Scientist: The target is a SiaC family regulatory phosphoprotein domain-containing protein from Bacteroidota, possibly just one domain of it.

Target sequence: MSPYVVQGTGETPGVVLDKEVGRFEFTGKSLPEDAKEFYGPILAWFDEYSTATNPQTILKMKMDYFNTASSKMLLEVFERIKTLHEAGSKVVIEWHYHEDDEDMYDAGQDYSDMIGVPFEFVSHQQAMA

Starting minibinder, 63 residues: ESLLEQLQEAKDAVKAAGGPFDDDFYDLVDAIIAGNPTPTFRTFGYMILRAMLRHLRRFRARQ

Folding the sequences together gives this model.
């Protein structure tokens, strides 16, 4: 299946979904004007991927910020990861957060509790500017 | 019963406390309360409720 690759902007995340390379990654900021329009192709990609998955899927979430509409769409993305897990695939959601970003950490914990697939939390130390 | 009532009560309390959430957040809470939630929408409602209650707990601890 063809990879899905979009460059991030100041308001939309960078996305790489590539079965052949085994790379599944979100980066940056998510506050699209129409969240369903932005995330629709991503959900469809995972729906197609679910018919012939890799033995392992590691979804890397390296978000700086996402608004409430995006948070609902991300829940739907993570539900696709849960479906892979229930079908027998090895899955991990890698949740990246800055150690001073309490809200991002809390969001990851909420998704982990609700979805129930393995999460790996990766904290990043940084000097504040 | 309990989720939608808890969402309304938590929203009112967060707004009174001066919460960190913007108008788009509150509009989505209202949409959940007004709607007939699907399983996914219900799950999302619980996540939002947890976020509001966590904020209220932290606000009260600073008083």
């Amino acid at each position: 299946m063809s990879p899905y690759v979009v460059q991030g902007t100041g308001e939309t995340p960078g996305v790489v979904l590539d079965k052949e390379v085994g790379r599944f990654e979100f980066t940056g900021k998510s506050l699209p004007e129409d969240a369903k329009e932005f995330y629709g192709p991503i959900l469809a990609w995972f729906d197609e991927y679910s018919t012939a998955t890799n033995p392992q899927t590691i979804l890397k979430m390296k978000m700086d910020y996402f608004n409430t509409a995006s948070s609902k769409m991300l829940l739907e993305v993570f539900e696709r990861i849960k479906t892979l897990h229930e079908a027998g695939s090895k899955v991990v959601i890698e949740w990246h957060y800055h150690e001073d970003d309490e809200d991002m950490y809390d969001a990851g914990q909420d998704y982990s509790d609700m979805i129930g697939v393995p999460f790996e939390f990766v904290s990043h130390q940084q000097a504040m500017a | 019963e309990s989720l939608l009532e808890q969402l309304q009560e938590a929203k009112d309390a967060v707004k009174a406390a001066g919460g960190p959430f913007d108008d788009d957040f509150y509009d989505l809470v209202d949409a959940i309360i007004a709607g007939n939630p699907t399983p996914t929408f219900r799950t999302f409602g619980y996540m939002i409720l947890r976020a509001m209650l966590r904020h209220l707990r932290r606000f009260r601890a600073r008083q």

Where does the binder sit?

Colleague: On a helical surface where the target's Leu75, Tyr111 and Met114 form a hydrophobic patch, with Thr68, Lys72 and several acidic residues nearby. The structures and outcomes here all come from computation rather than measurement.

Scientist: Does Met47→Phe, in the binder's third helix, reduce its affinity for the target?

Colleague: Yes, predicted affinity falls sharply. Met47 rests against the target's Leu75, Tyr111 and Met114, whereas the variant has no reliable pose. A rigid ring may not fit where flexible methionine does.

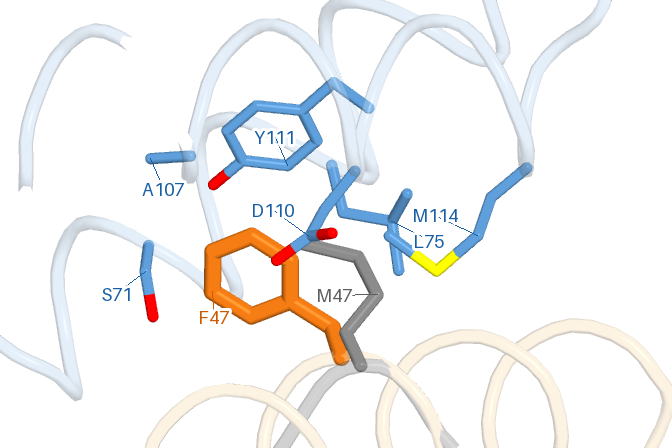
Met47→Phe, with the old side chain gray, the new one orange, and target residues including Leu75, Tyr111 and Met114 blue. Dashes in these pictures mark polar contacts in a single prediction; only those that persist from model to model count as bonds in the text.

Scientist: How would you describe the impact of Phe44→Ser, a turn earlier?

Colleague: Strongly negative, the predictions say. Phe44 lies against the target's Ser71, Lys72 and Leu75. Small, polar serine probably cannot fill that space, and the binder's placement becomes uncertain.

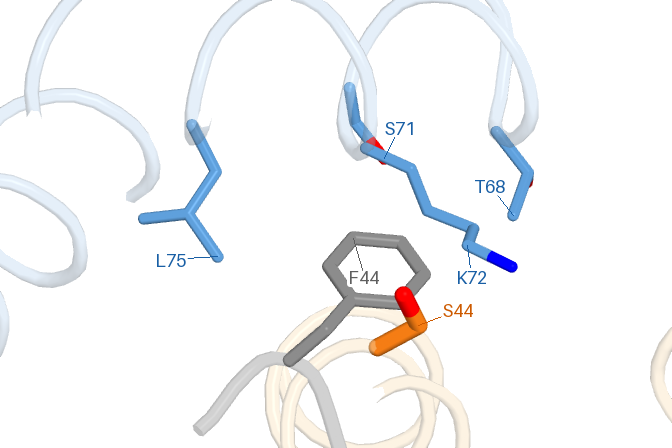
Phe44→Ser beside target Thr68, Ser71, Lys72 and Leu75.

Scientist: Would you expect Thr40→Gly, early in that helix, to loosen the binder's hold?

Colleague: Yes, the modelled hold loosens greatly. Thr40 touches the target's Glu76 and hydrogen-bonds to Glu79. With glycine, no convincing complex emerges, perhaps because it removes the side chain and favors helices less.

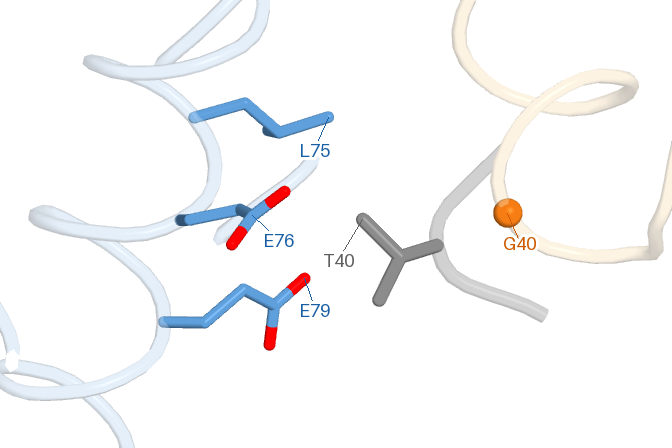
Thr40→Gly beside target Leu75, Glu76 and Glu79.

Scientist: Does Arg58→Ala, toward the helix's other end, compromise recognition of the target?

Colleague: Yes, predicted recognition suffers badly. Arg58 forms salt bridges with the target's Glu102 and Asp106. Alanine has no charge to offer them, which may explain why the variant finds no dependable pose. The starting design remains the current lead.

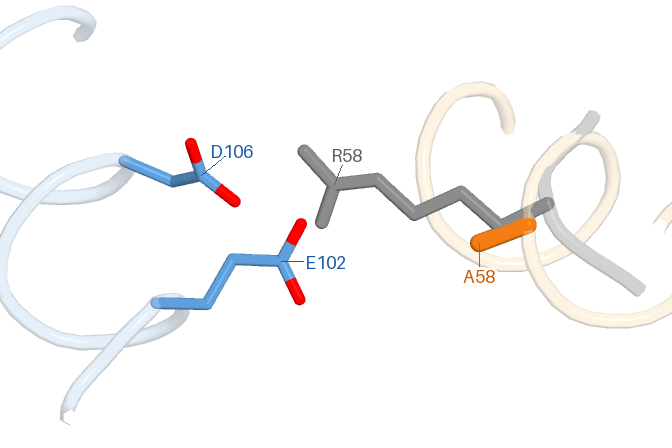
Arg58→Ala, laid onto the earlier design's pose, beside target Glu102 and Asp106.

Scientist: Does Phe41→Asp, also in the third helix, leave affinity intact?

Colleague: Predicted affinity actually rises substantially. Phenylalanine leans on the target's Lys72, while aspartate forms a salt bridge with it, although the binder's Met47 loses contact with target Leu75. An acid plausibly suits this positively charged neighbor better than a ring does. This variant becomes the current lead.

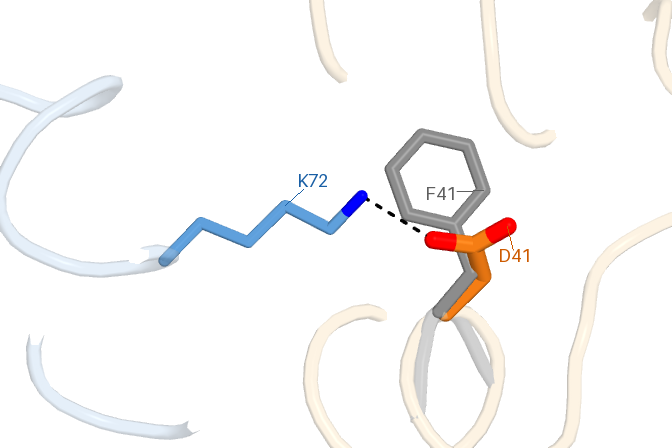
Phe41→Asp beside target Lys72.

Scientist: How would you classify binding after Tyr46→Phe, midway along that helix: increased, decreased or unchanged?

Colleague: Essentially unchanged, as computed. Either ring only grazes the target's Met114, so the hydroxyl seems to contribute little. The current lead keeps tyrosine.

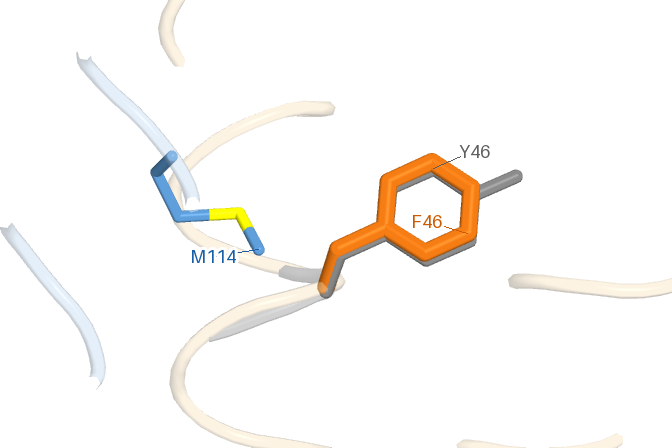
Tyr46→Phe beside target Met114.

Scientist: Does Asp41→Glu reduce the binder's affinity?

Colleague: No, predicted affinity seems steady. The longer glutamate only brushes the target's Lys72, so the salt bridge itself appears dispensable. The earlier gain may owe more to nearby negative charge, or to removing phenylalanine. Asp41 stays.

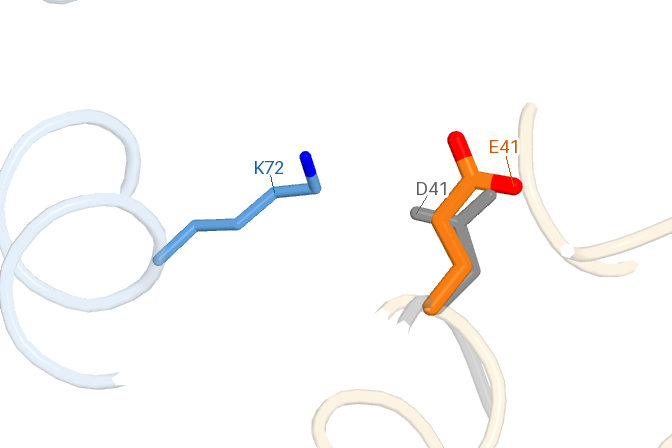
Asp41→Glu beside target Lys72.

Scientist: What is the impact of Phe44→Ile on binding?

Colleague: Very negative, by prediction. Isoleucine still meets the target's Lys72 and Leu75 but loses Ser71. Hydrophobicity alone seems insufficient here, and the ring's breadth and reach probably matter.

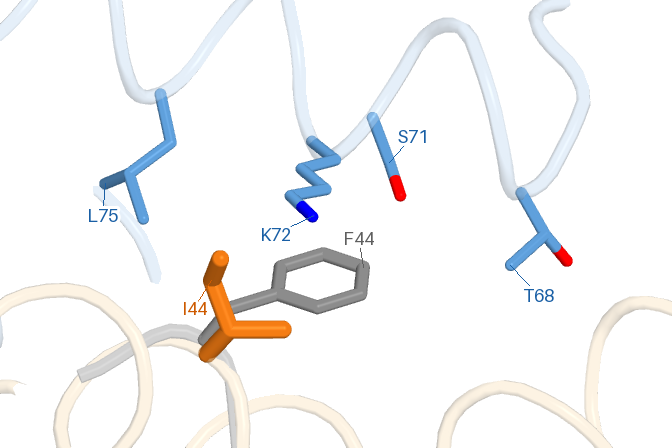
Phe44→Ile beside target Thr68, Ser71, Lys72 and Leu75.

Scientist: Would you expect Thr40→Tyr/Arg54→His, both in the third helix, to loosen the hold?

Colleague: Yes, it is expected to loosen drastically. In the current lead, Thr40 hydrogen-bonds to target Glu79, and Arg54 makes salt bridges with target Asp106 and Asp110. The variant cannot be placed reliably. Tyrosine is bulkier than threonine, and histidine is shorter than arginine and mostly neutral, so either change could be responsible.

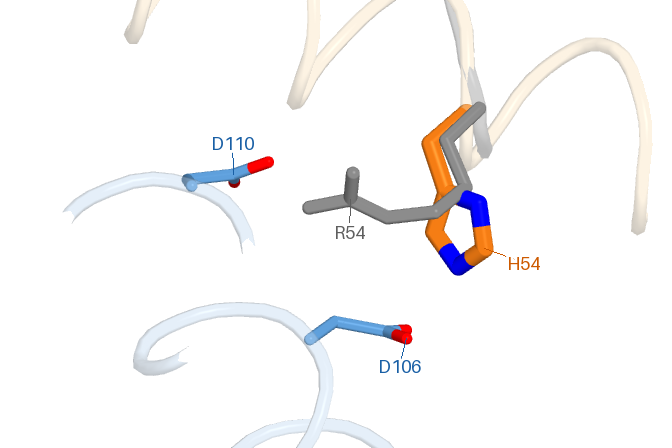
Arg54→His, laid onto the earlier design's pose, beside target Asp106 and Asp110.

Scientist: Does Phe44→Asp/Arg50→Lys, on the same helix, compromise recognition?

Colleague: Yes, modelled recognition is severely compromised, leaving no trustworthy pose. Aspartate replaces the ring beside target Leu75 with a charge. Lysine stays positive but may not reproduce Arg50's salt bridges to target Asp110 and Asp113. The other variants at position 44 make that change suspect, but the lysine's effect cannot be separated.

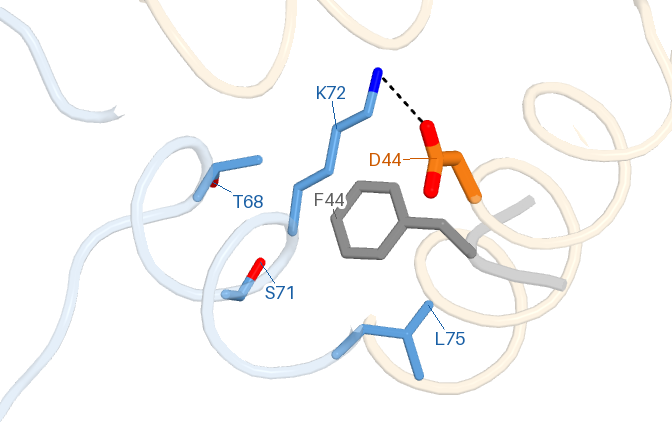
Phe44→Asp beside target Thr68, Ser71, Lys72 and Leu75.

Scientist: Does Thr40→His leave the binder's affinity intact?

Colleague: No, computed affinity drops. Histidine keeps the hydrogen bond to the target's Glu79 and adds packing against Leu75 and Glu76, so the contacts don't explain the loss. The current lead keeps threonine.

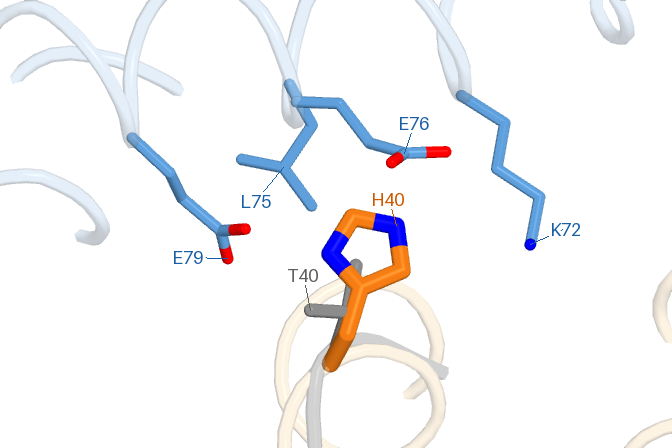
Thr40→His beside target Lys72, Leu75, Glu76 and Glu79.

Scientist: With Leu28→Phe, in the binder's second helix, is binding increased, decreased or unchanged?

Colleague: Increased, in the predictions. Leucine reaches only the target's Thr68, while phenylalanine also covers Ala69 and Lys72. Elsewhere, the binder's Met47 regains target Leu75, and its Phe25 loses target Thr68. The larger ring probably fills this edge of the site better. It joins Asp41 in the current lead.

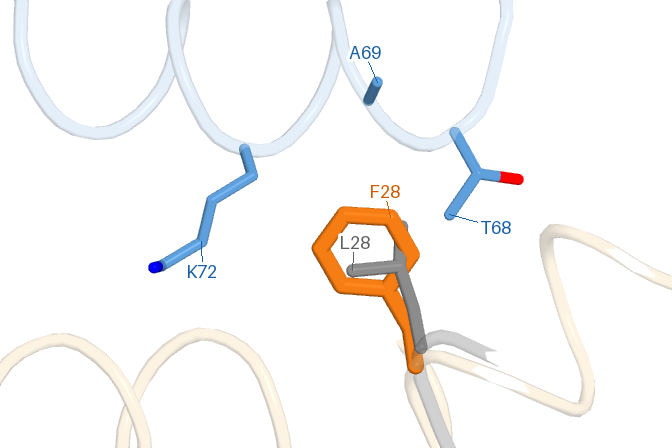
Leu28→Phe beside target Thr68, Ala69 and Lys72.

Scientist: Does Asp41→Glu/Ile48→Leu, back in the third helix, reduce affinity?

Colleague: No, predicted affinity increases. Glu41 trades the salt bridge with target Lys72 for a glancing contact, and Leu48 just reaches target Thr68, where isoleucine had no consistent contact. The binder's Arg50 also gains packing against target Asp110. Glutamate alone made little difference on an earlier lead, which hints at leucine or the combination, but leucine is not isolated. Both changes enter the current lead.

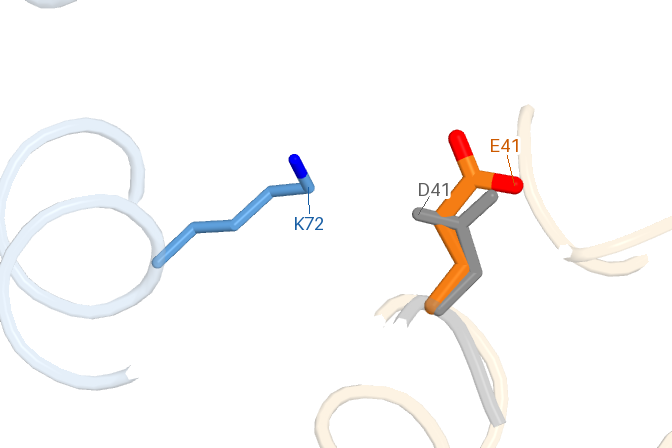
Asp41→Glu beside target Lys72.

Scientist: How would you describe the impact of Asp22→Ser, in a binder loop?

Colleague: Most likely negligible, going by the predictions. Both side chains merely skim the target's Thr68, so there seems little to gain or lose. Asp22 stays.

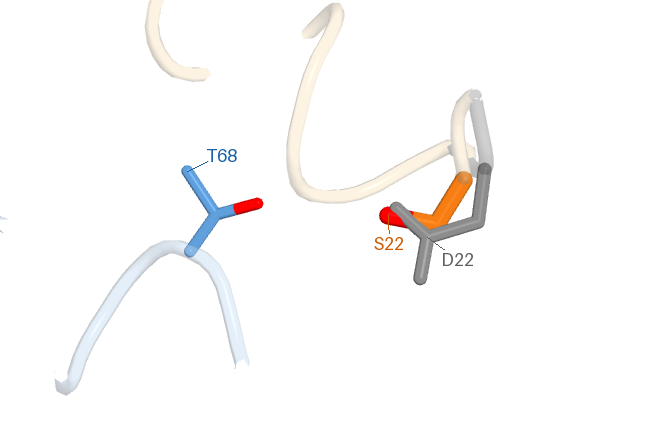
Asp22→Ser beside target Thr68.

Scientist: Would you expect His55→Trp, in the third helix, to loosen the hold?

Colleague: No, the modelled hold is about the same. Neither residue keeps contact with the target, so the bigger ring apparently has nothing to engage. Histidine is retained.

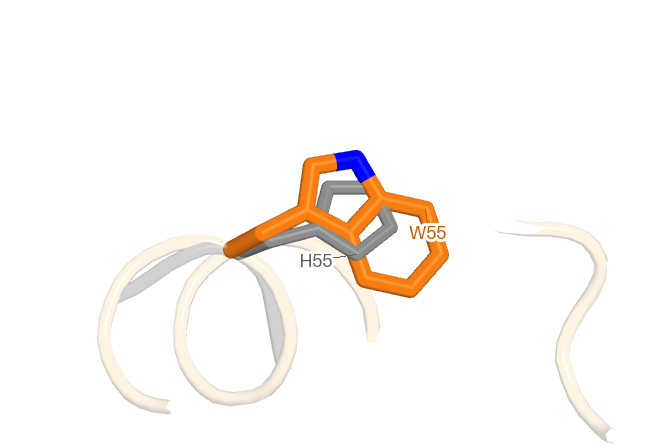
His55→Trp, with no target residue close enough to be drawn.

Scientist: Does Glu1→Gln compromise recognition?

Colleague: No, predicted recognition is essentially unaffected. At the binder's amino terminus, neither the acid nor the amide makes lasting contact with the target. The change is not carried forward.

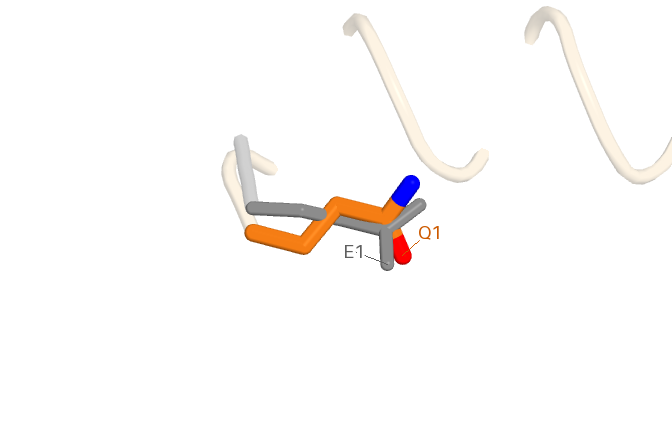
Glu1→Gln, with no target residue close enough to be drawn.

Scientist: Which design comes out best overall?

Colleague: The one carrying Leu28→Phe/Phe41→Glu/Ile48→Leu. It ranks far above the start, and its interface is predicted with confidence.

Its sequence: ESLLEQLQEAKDAVKAAGGPFDDDFYDFVDAIIAGNPTPTERTFGYMLLRAMLRHLRRFRARQ

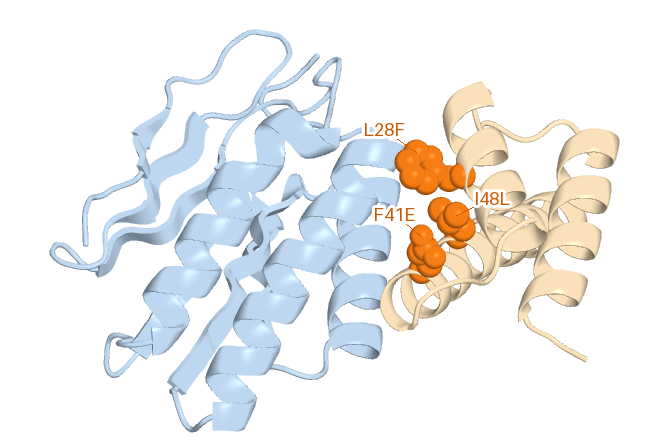
The final complex, with the target pale blue, the binder pale orange, and side chains that differ from the start as orange spheres.

Scientist: So what does this target want from a binder?

Colleague: The predictions favor a helix with a closely fitted hydrophobic center. The binder's Phe44 lies against target Thr68, Ser71, Lys72 and Leu75, and its flexible Met47 against Leu75, Tyr111 and Met114. Binder Thr43 and Tyr46 add packing around target Met114, while an aromatic ring at binder position 28 extends the coverage to target Ala69.

Around that center, they favor complementary polar groups. The binder's Arg50, Arg54 and Arg58 pair with the target's acidic stretch of Glu102, Asp106, Asp110 and Asp113, and its Thr40 hydrogen-bonds to target Glu79. Binder position 41, near target Lys72, does better with either acid than with phenylalanine, and the best design combines glutamate there with Leu48.

The predictions argue against serine or isoleucine at binder position 44, phenylalanine at 47, glycine or histidine at 40, and alanine at 58. The changes at 1, 22, 46 and 55 make little computed difference, so the priority is to preserve the fitted center and match the charges around it.